User: The target is an HdeA/HdeB family protein from Bosea.

Target sequence: MRRLLSTLFLMVATGAVAQAPVIAGPGMVSCAEFAEAYRRNPGPTEIQFFAWAQGYMSATNEPMRVRNEPTRNLIGIPTASQKQRLRAFCDQRPLANFYQAVRNLYESLPENPPKSN

Starting nanobody, numbered sequentially along the chain: QVQLQESGGGLVQPGGSLRLSCAASGSLSSDNSMGWYRQAPGKQREQVATILSSGRTVYADSVKGRFTISRDNAKNTVYLQMNSLKPEDTAVYYCNALLKLAEFSYYSSWGQGTQVTVSS

Co-folded model of the target and the binder:
């Protein structure tokens, strides 16, 4: 006599909880919502969203620096150009989230090589 | 904290219709946006439709003309009317709300998902 019912029951239970989002704040704002906020109130919107972007990119770099792996140069292009890249990405992809624009920016920045001894 | 409760999923034949509902517990200000995402087996979660804080709607190309998002602000509920359903619309559909709790504080909340299956 065999019993497969318990295995099938366990498989149904596991998927949804593991998918909770790990991004909070301005990063979860849609690109369309960011673009409208920027048009309506460009100064405060730019300050708030770029501060979040720099935090996200710094946090992405930090474990790589600790492990002596390549990081991205967060001043490798002027900050005005970085802000324009974020806006351009979001204008092209209104359904993306802002954190995806920031990830795209981060990956476009020049690498810093690991330090050699 | 805001909780989202989805309903309206189920099994439907190709060409059929379903209406999903997502009720938010608590008060949502006009500074929020709400939307629907979906995730098919083995695929990444993708955004399907969003209603912005301005009331403007944005749709994925794959659903434009077939799906309609709407909101009842008095009930803190967002709806997704899904017409002309196709097998590729089969997925778990998730409600998402983005709340502005304070001037610099954004909070994202997700529903648990509702299964939509389009099959003959």
């Amino acid at each position: 006599m065999r019993r497969l019912l318990s295995t099938l029951f366990l498989m149904v239970a596991t998927g949804a909880v593991a998918q909770a989002p790990v991004i909070a704040g301005p990063g979860m704002v849609s690109c369309a919502e960011f673009a409208e906020a920027y048009r309506r109130n460009p100064g405060p919107t730019e300050i708030q969203f770029f501060a979040w972007a720099q935090g996200y990119m710094s946090a992405t770099n930090e474990p790589m620096r600790v492990r002596n792996e390549p990081t991205r140069n967060l001043i490798g292009i002027p900050t005005a150009s970085q802000k324009q890249r974020l806006r351009a990405f979001c204008d092209q992809r209104p359904l993306a989230n802002f954190y995806q624009a920031v990830r795209n920016l981060y990956e476009s920045l020049p690498e810093n090589p690991p330090k050699s001894n | 904290q805001v909780q989202l409760q989805e309903s309206g999923g189920g099994l439907v034949q190709p060409g059929g219709s379903l209406r999903l509902s997502c009720a938010a517990s608590g008060s949502l200000s006009s500074d929020n946006s709400m939307g629907w995402y979906r995730q098919a087996p083995g695929k990444q979660r993708e955004q399907v439709a969003t209603i912005l804080s301005s009331g403007r709607t944005v749709y994925a190309d794959s659903v434009k003309g077939r799906f309609t998002i709407s909101r009842d602000n008095a009930k803190n509920t967002v709806y997704l009317q899904m017409n002309s359903l196709k097998p590729e619309d089969t997925a778990v559909y998730y409600c998402n709300a983005l709340l502005k709790l304070a001037e610099f504080s954004y909070y994202s909340s997700w529903g648990q998902g509702t299964q939509v299956t389009v099959s003959s």

All structures and changes in binding here are predictions, not measurements.

What does p.Ser54Lys/p.Arg56Tyr/p.Tyr106Thr do in the first trial?

Model: In the starting nanobody, our template, Ser54 hydrogen-bonds to target Glu36, Arg56 forms a salt bridge with it, and Tyr106 rests against target Gly25, Pro26, Val29 and Gln48. The modelled interaction gets much weaker. No reliable pose emerges, so new contacts are unknown. Losing the salt bridge or the aromatic packing may contribute.

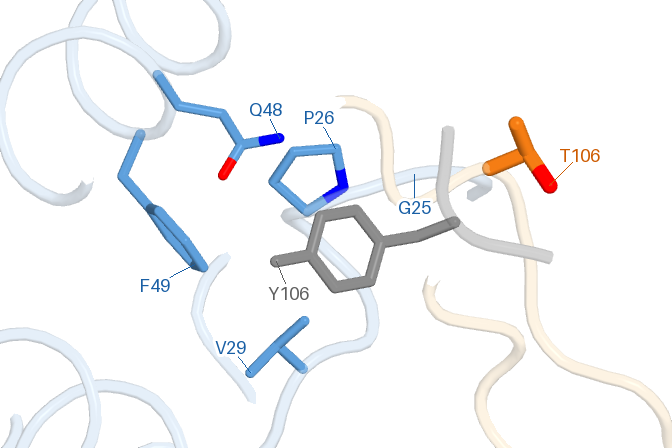
Binder p.Tyr106Thr is overlaid on the template's pose, old side chain gray and new orange, with target Gly25, Pro26, Val29 and Gln48 in blue. Throughout, dashed lines are the polar contacts of just the one model drawn; the text follows the consensus of the predictions, so the two can differ.

User: What about p.Leu52Gln/p.Ser53Arg/p.Glu103Gln?

Model: Binder Leu52 lies against target Ala32, Glu33 and Glu36, while binder Ser53 hydrogen-bonds to Glu33. The backbone of binder Glu103 bonds to target Gln48. By the model, this variant is far less likely to bind. Its placement is uncertain, though glutamine and bulky arginine may disrupt a close fit at CDR2.

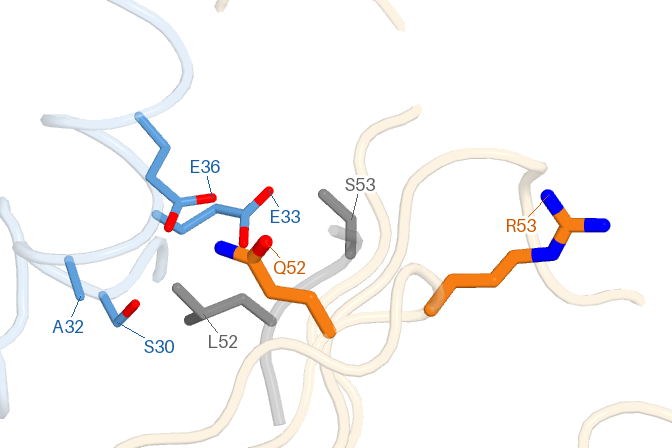
Binder p.Leu52Gln/p.Ser53Arg is overlaid on the template's pose near target Ala32, Glu33 and Glu36.

User: How does p.Ser108His fare?

Model: Ser108, in the binder's CDR3, only grazes target Met28. The mutation weakens the modelled interaction. Histidine packs against Met28 and hydrogen-bonds to its backbone, but the pose shifts. Binder Tyr37 loses its hydrogen bond to target Asn97, and binder Tyr106 leaves target Gln48. Those losses probably outweigh the local gain.

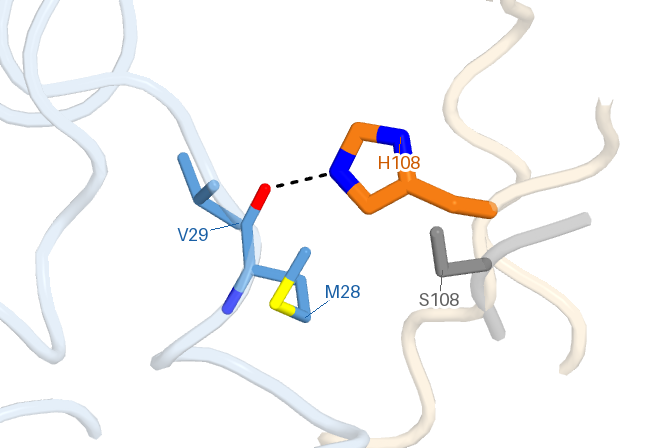
Binder p.Ser108His appears beside target Met28 and Val29.

User: And p.Leu52Phe/p.Phe104Tyr/p.Ser108His?

Model: Binder Leu52 meets the target helix around Glu33, Phe104 leans on target Gln48, and Ser108 brushes target Met28. Binding becomes less likely, by the model. All the replacements are larger, so crowding is plausible, but there is no dependable pose to confirm it.

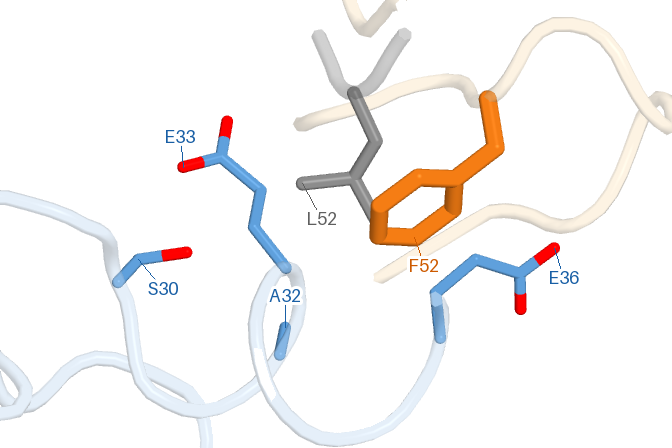
Binder p.Leu52Phe is shown with target Ser30, Ala32, Glu33 and Glu36.

User: What happens with p.Phe104Thr?

Model: The ring of Phe104, in the binder's CDR3, sits against target Gln48. With threonine, the modelled interaction gets weaker. The new residue's backbone hydrogen-bonds to Gln48, which apparently does not make up for the ring's broader surface.

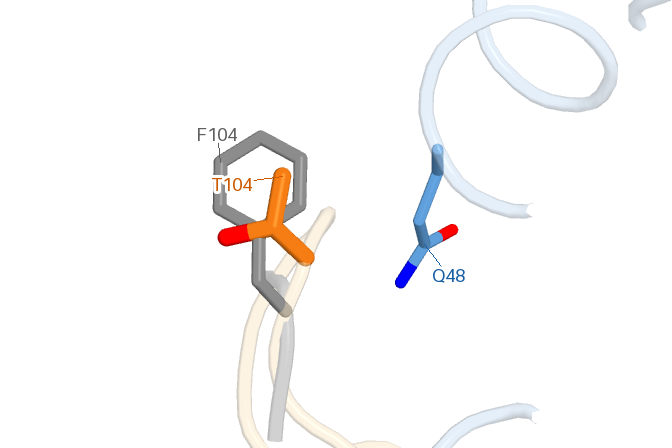
Binder p.Phe104Thr is drawn next to target Gln48.

User: What does p.Ser53Leu/p.Val58Ala/p.Tyr106Phe give?

Model: Binder Ser53 bonds to target Glu33, Val58 touches target Pro94 and Leu95, and Tyr106 covers the patch around target Pro26. The model rates this variant much less likely to bind and cannot place it reliably. Removing hydroxyl groups and trimming a hydrophobic contact could each be costly.

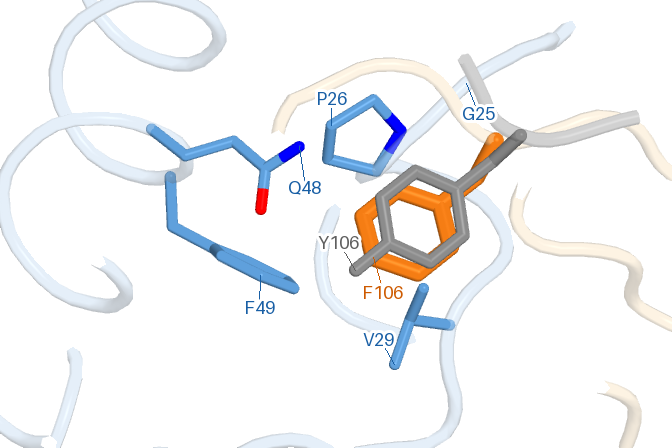
Binder p.Tyr106Phe is superimposed on the template's pose beside target Gly25, Pro26, Val29 and Gln48.

User: How about p.Ser53Asp?

Model: Binder Ser53 hydrogen-bonds to target Glu33 through both backbone and side chain. The modelled interaction becomes far weaker, with no trustworthy pose. Aspartate replaces a hydrogen-bond donor with a negative charge, which the glutamate probably repels.

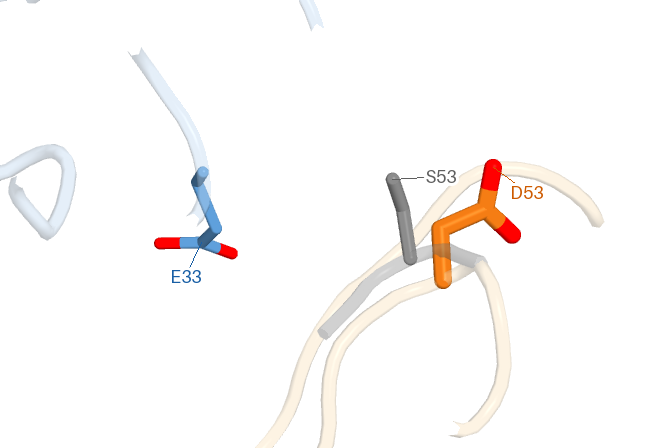
Binder p.Ser53Asp is shown with target Glu33.

User: What comes of p.Tyr59Ile/p.Tyr106Leu/p.Ser108Ala?

Model: Binder Tyr59 and Ser108 lightly touch target Leu95 and Met28 respectively, while binder Tyr106 packs around target Pro26. This variant is less likely to bind, by the model. Its pose is unclear, and losing the ring at 106 is only one possible cause.

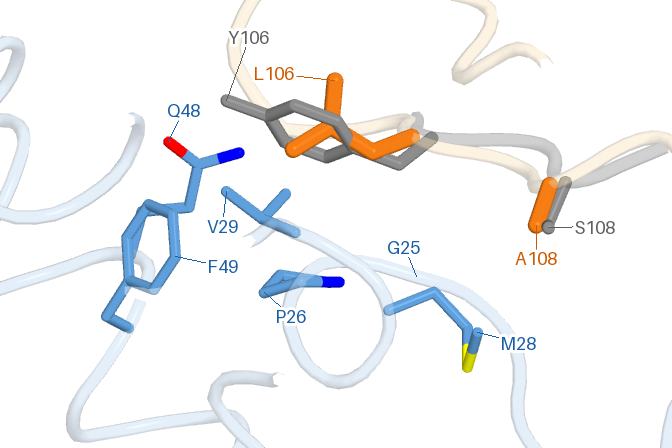
Binder p.Tyr106Leu/p.Ser108Ala appears with target Pro26, Met28, Val29 and Gln48.

User: And p.Ser54Tyr?

Model: The small side chain of binder Ser54 hydrogen-bonds to target Glu36. Tyrosine leaves the nanobody far less likely to bind, by the model. Its contacts are unresolved, but its hydroxyl sits beyond a large ring, probably too far out to make the same bond.

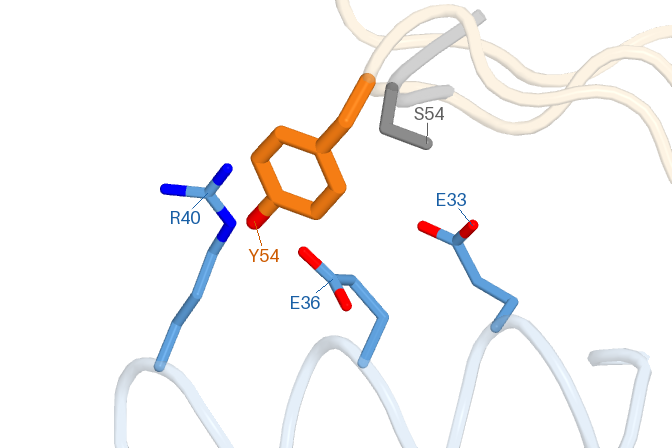
Binder p.Ser54Tyr is drawn with target Glu33, Glu36 and Arg40.

User: What does p.Leu52Phe do alone?

Model: Binder Leu52 fits against target Ala32, Glu33 and Glu36. The modelled interaction weakens greatly, and no clear pose remains. A rigid ring may fit this helix poorly. The contacts do not explain why the earlier combination containing this mutation suffers less.

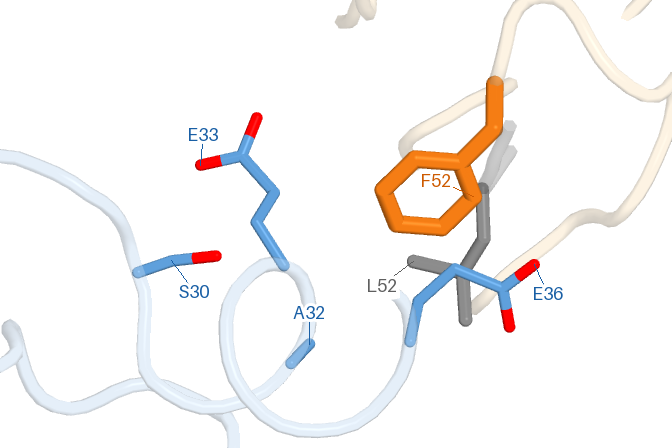
Binder p.Leu52Phe appears beside target Ala32, Glu33 and Glu36.

User: How does p.Leu52Gln/p.Phe104Tyr/p.Tyr106Leu compare with the template?

Model: These binder residues all supply packing: Leu52 around target Glu33, Phe104 at target Gln48, and Tyr106 around target Pro26. By the model, binding is much less likely. No firm placement emerges, perhaps because CDR2 and CDR3 are disturbed together.

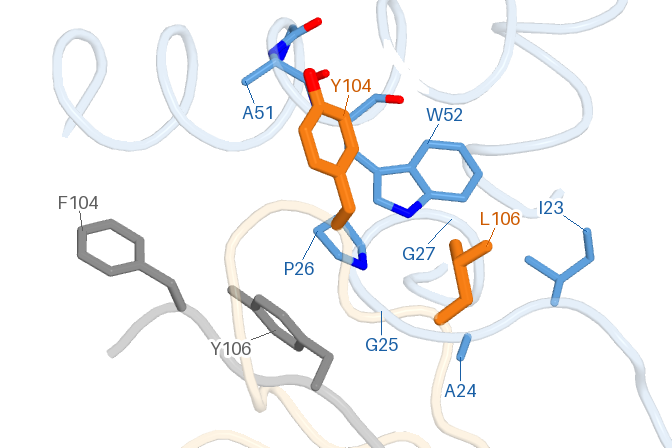
Binder p.Phe104Tyr/p.Tyr106Leu is overlaid on the template's pose, with target Gly25, Pro26, Phe50 and Trp52.

User: What about p.Phe104Asn?

Model: Binder Phe104 presents its ring to target Gln48. The swap gives a weaker modelled interaction. Asparagine both touches and hydrogen-bonds to Gln48, but binder Tyr106 loses its contact there. As with threonine, a polar bond seems an inadequate substitute for the ring.

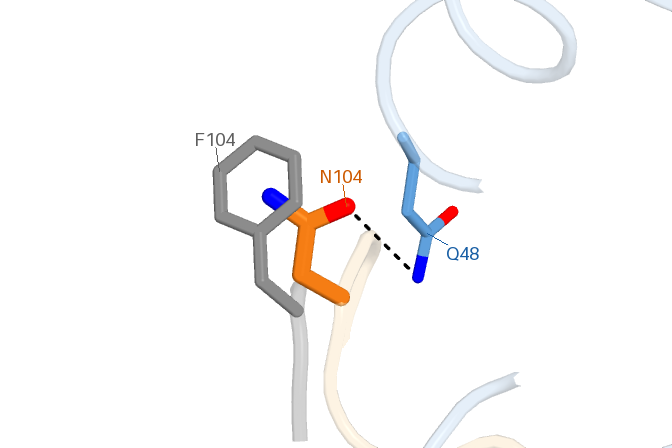
Binder p.Phe104Asn is shown beside target Gln48.

User: And p.Tyr106Thr by itself?

Model: Binder Tyr106 spans target Gly25, Pro26, Val29 and Gln48. The modelled interaction gets far weaker, leaving the pose undetermined. Threonine is probably too short to cover that surface, which could also account for the first trial's result.

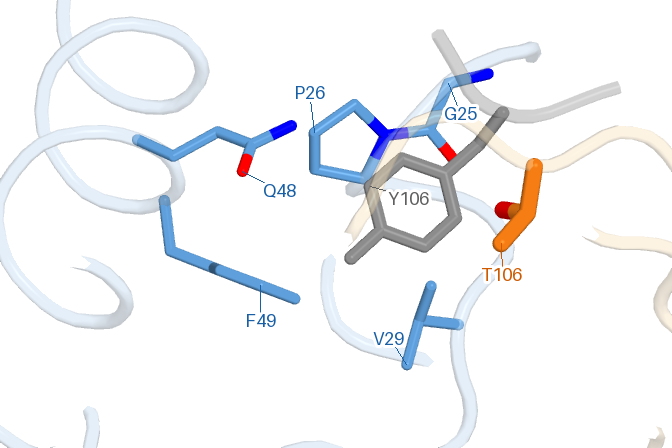
Binder p.Tyr106Thr is drawn with target Gly25, Pro26, Val29 and Gln48.

User: What happens with p.Ser33Leu?

Model: Ser33, in the binder's CDR1, scarcely reaches target Glu33. The variant is more likely to bind, by the model, and becomes the template. Leucine packs against Glu33, and binder Thr50 gains contact with target Leu95, although binder Tyr106 leaves target Gln48. Leucine probably fills spare room beside the glutamate's nonpolar stem.

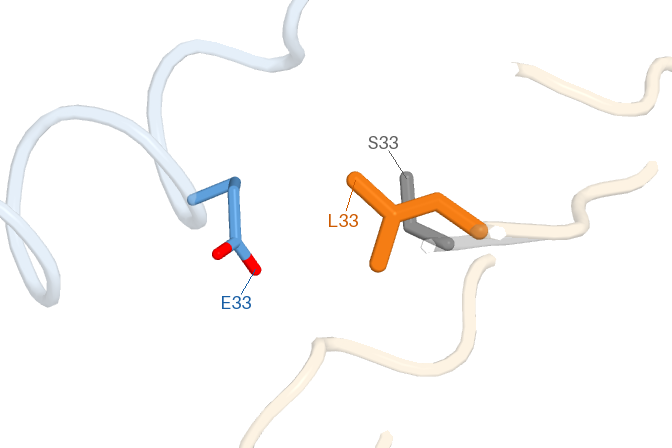
Binder p.Ser33Leu appears next to target Glu33.

User: On this template, what does p.Phe104Thr/p.Ser105Tyr/p.Ser108His do?

Model: Binder Phe104 rests on target Gln48, Ser105 has no consistent partner, and Ser108 skims target Met28. The modelled interaction becomes much weaker, without a credible pose. The mutations at 104 and 108 are each unfavorable alone in the starting nanobody, so their costs may add up.

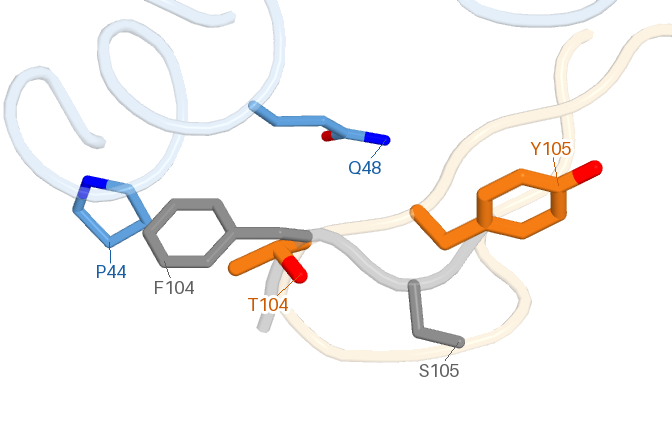
Binder p.Phe104Thr/p.Ser105Tyr is shown with target Pro44 and Gln48.

User: How about p.Val58Tyr/p.Leu98Ser/p.Glu103Ser?

Model: Here binder Val58 touches target Ala32, Pro94 and Leu95, and binder Leu98 meets target Met28 and Val29. Binder Glu103 has no lasting contact. The model finds binding far less likely and gives no reliable placement. Tyrosine may crowd its site, while serine at 98 would give up hydrophobic packing.

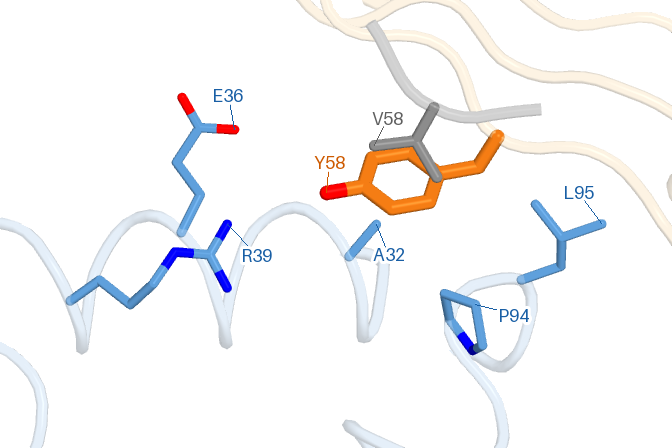
Binder p.Val58Tyr is drawn with target Ala32, Pro94 and Leu95.

User: And p.Leu98Ile/p.Phe104Thr/p.Ser105Tyr?

Model: Binder Leu98 lies on target Met28 and Val29, Phe104 meets target Gln48, and Ser105 lacks a steady contact. The modelled interaction gets stronger, and this becomes the template.

Ile98 keeps leucine's partners, while Thr104 only grazes Gln48. Tyr105 packs against target Val29, Glu33 and Phe49, hydrogen-bonds to Glu33, and bonds to Gln48 through its backbone. Binder Tyr37 gains target Met28, and binder Glu103 forms a salt bridge with target Arg40, though binder Lys100 brings a positive charge near that arginine. Binder Thr50 leaves target Leu95, and binder Tyr106 stops packing against target Gly25 and Val29.

Tyr105 may compensate for the ring lost at 104, but no trial isolates it. The same pair fares badly alongside p.Ser108His, so context appears to matter.

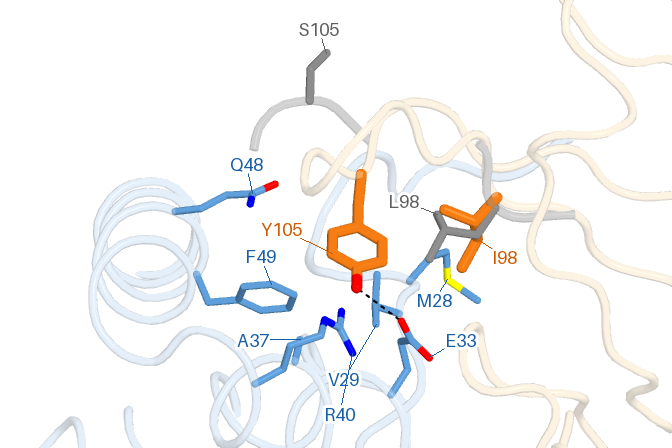
Binder p.Leu98Ile/p.Ser105Tyr is shown with target Met28, Val29, Glu33, Gln48 and Phe49, the earlier binder overlaid on the variant's pose.

User: Which design is best overall, and what does this target want?

Model: The best carries p.Ser33Leu/p.Leu98Ile/p.Phe104Thr/p.Ser105Tyr. By the model, it is far more likely to bind than the starting nanobody, with moderate confidence in its interface.

Final sequence: QVQLQESGGGLVQPGGSLRLSCAASGSLSSDNLMGWYRQAPGKQREQVATILSSGRTVYADSVKGRFTISRDNAKNTVYLQMNSLKPEDTAVYYCNAILKLAETYYYSSWGQGTQVTVSS

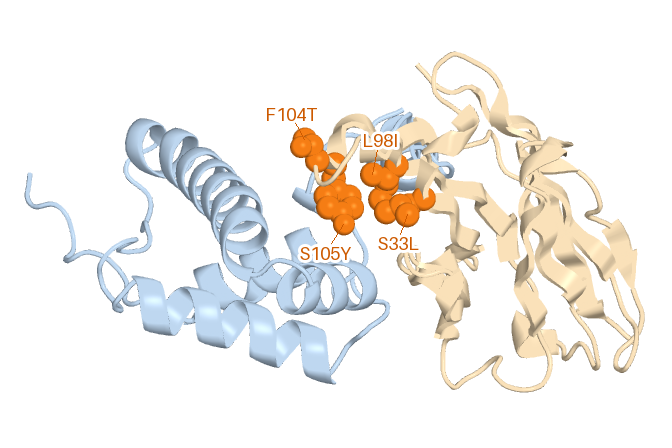
The whole final complex shows the target in pale blue and the binder in pale orange, with side chains that differ from the start as orange spheres.

Against the target helix bearing Glu33 and Glu36, the predictions favor leucines at binder positions 33 and 52 and small hydrogen-bonding serines at 53 and 54, with Arg56 supplying a salt bridge. They favor an aliphatic residue at binder 98 against target Met28 and Val29, and aromatic side chains in CDR3: Tyr106, plus Phe104 or, in the final combination, Tyr105. Binder Tyr37, Gln47, Val58, Glu103 and Trp110 also contact the target, though none is tested alone.

The predictions argue against a negative charge at binder 53, rings at 52 or 54, threonine at 106, histidine at 108, and removing the ring at 104 with nothing to compensate.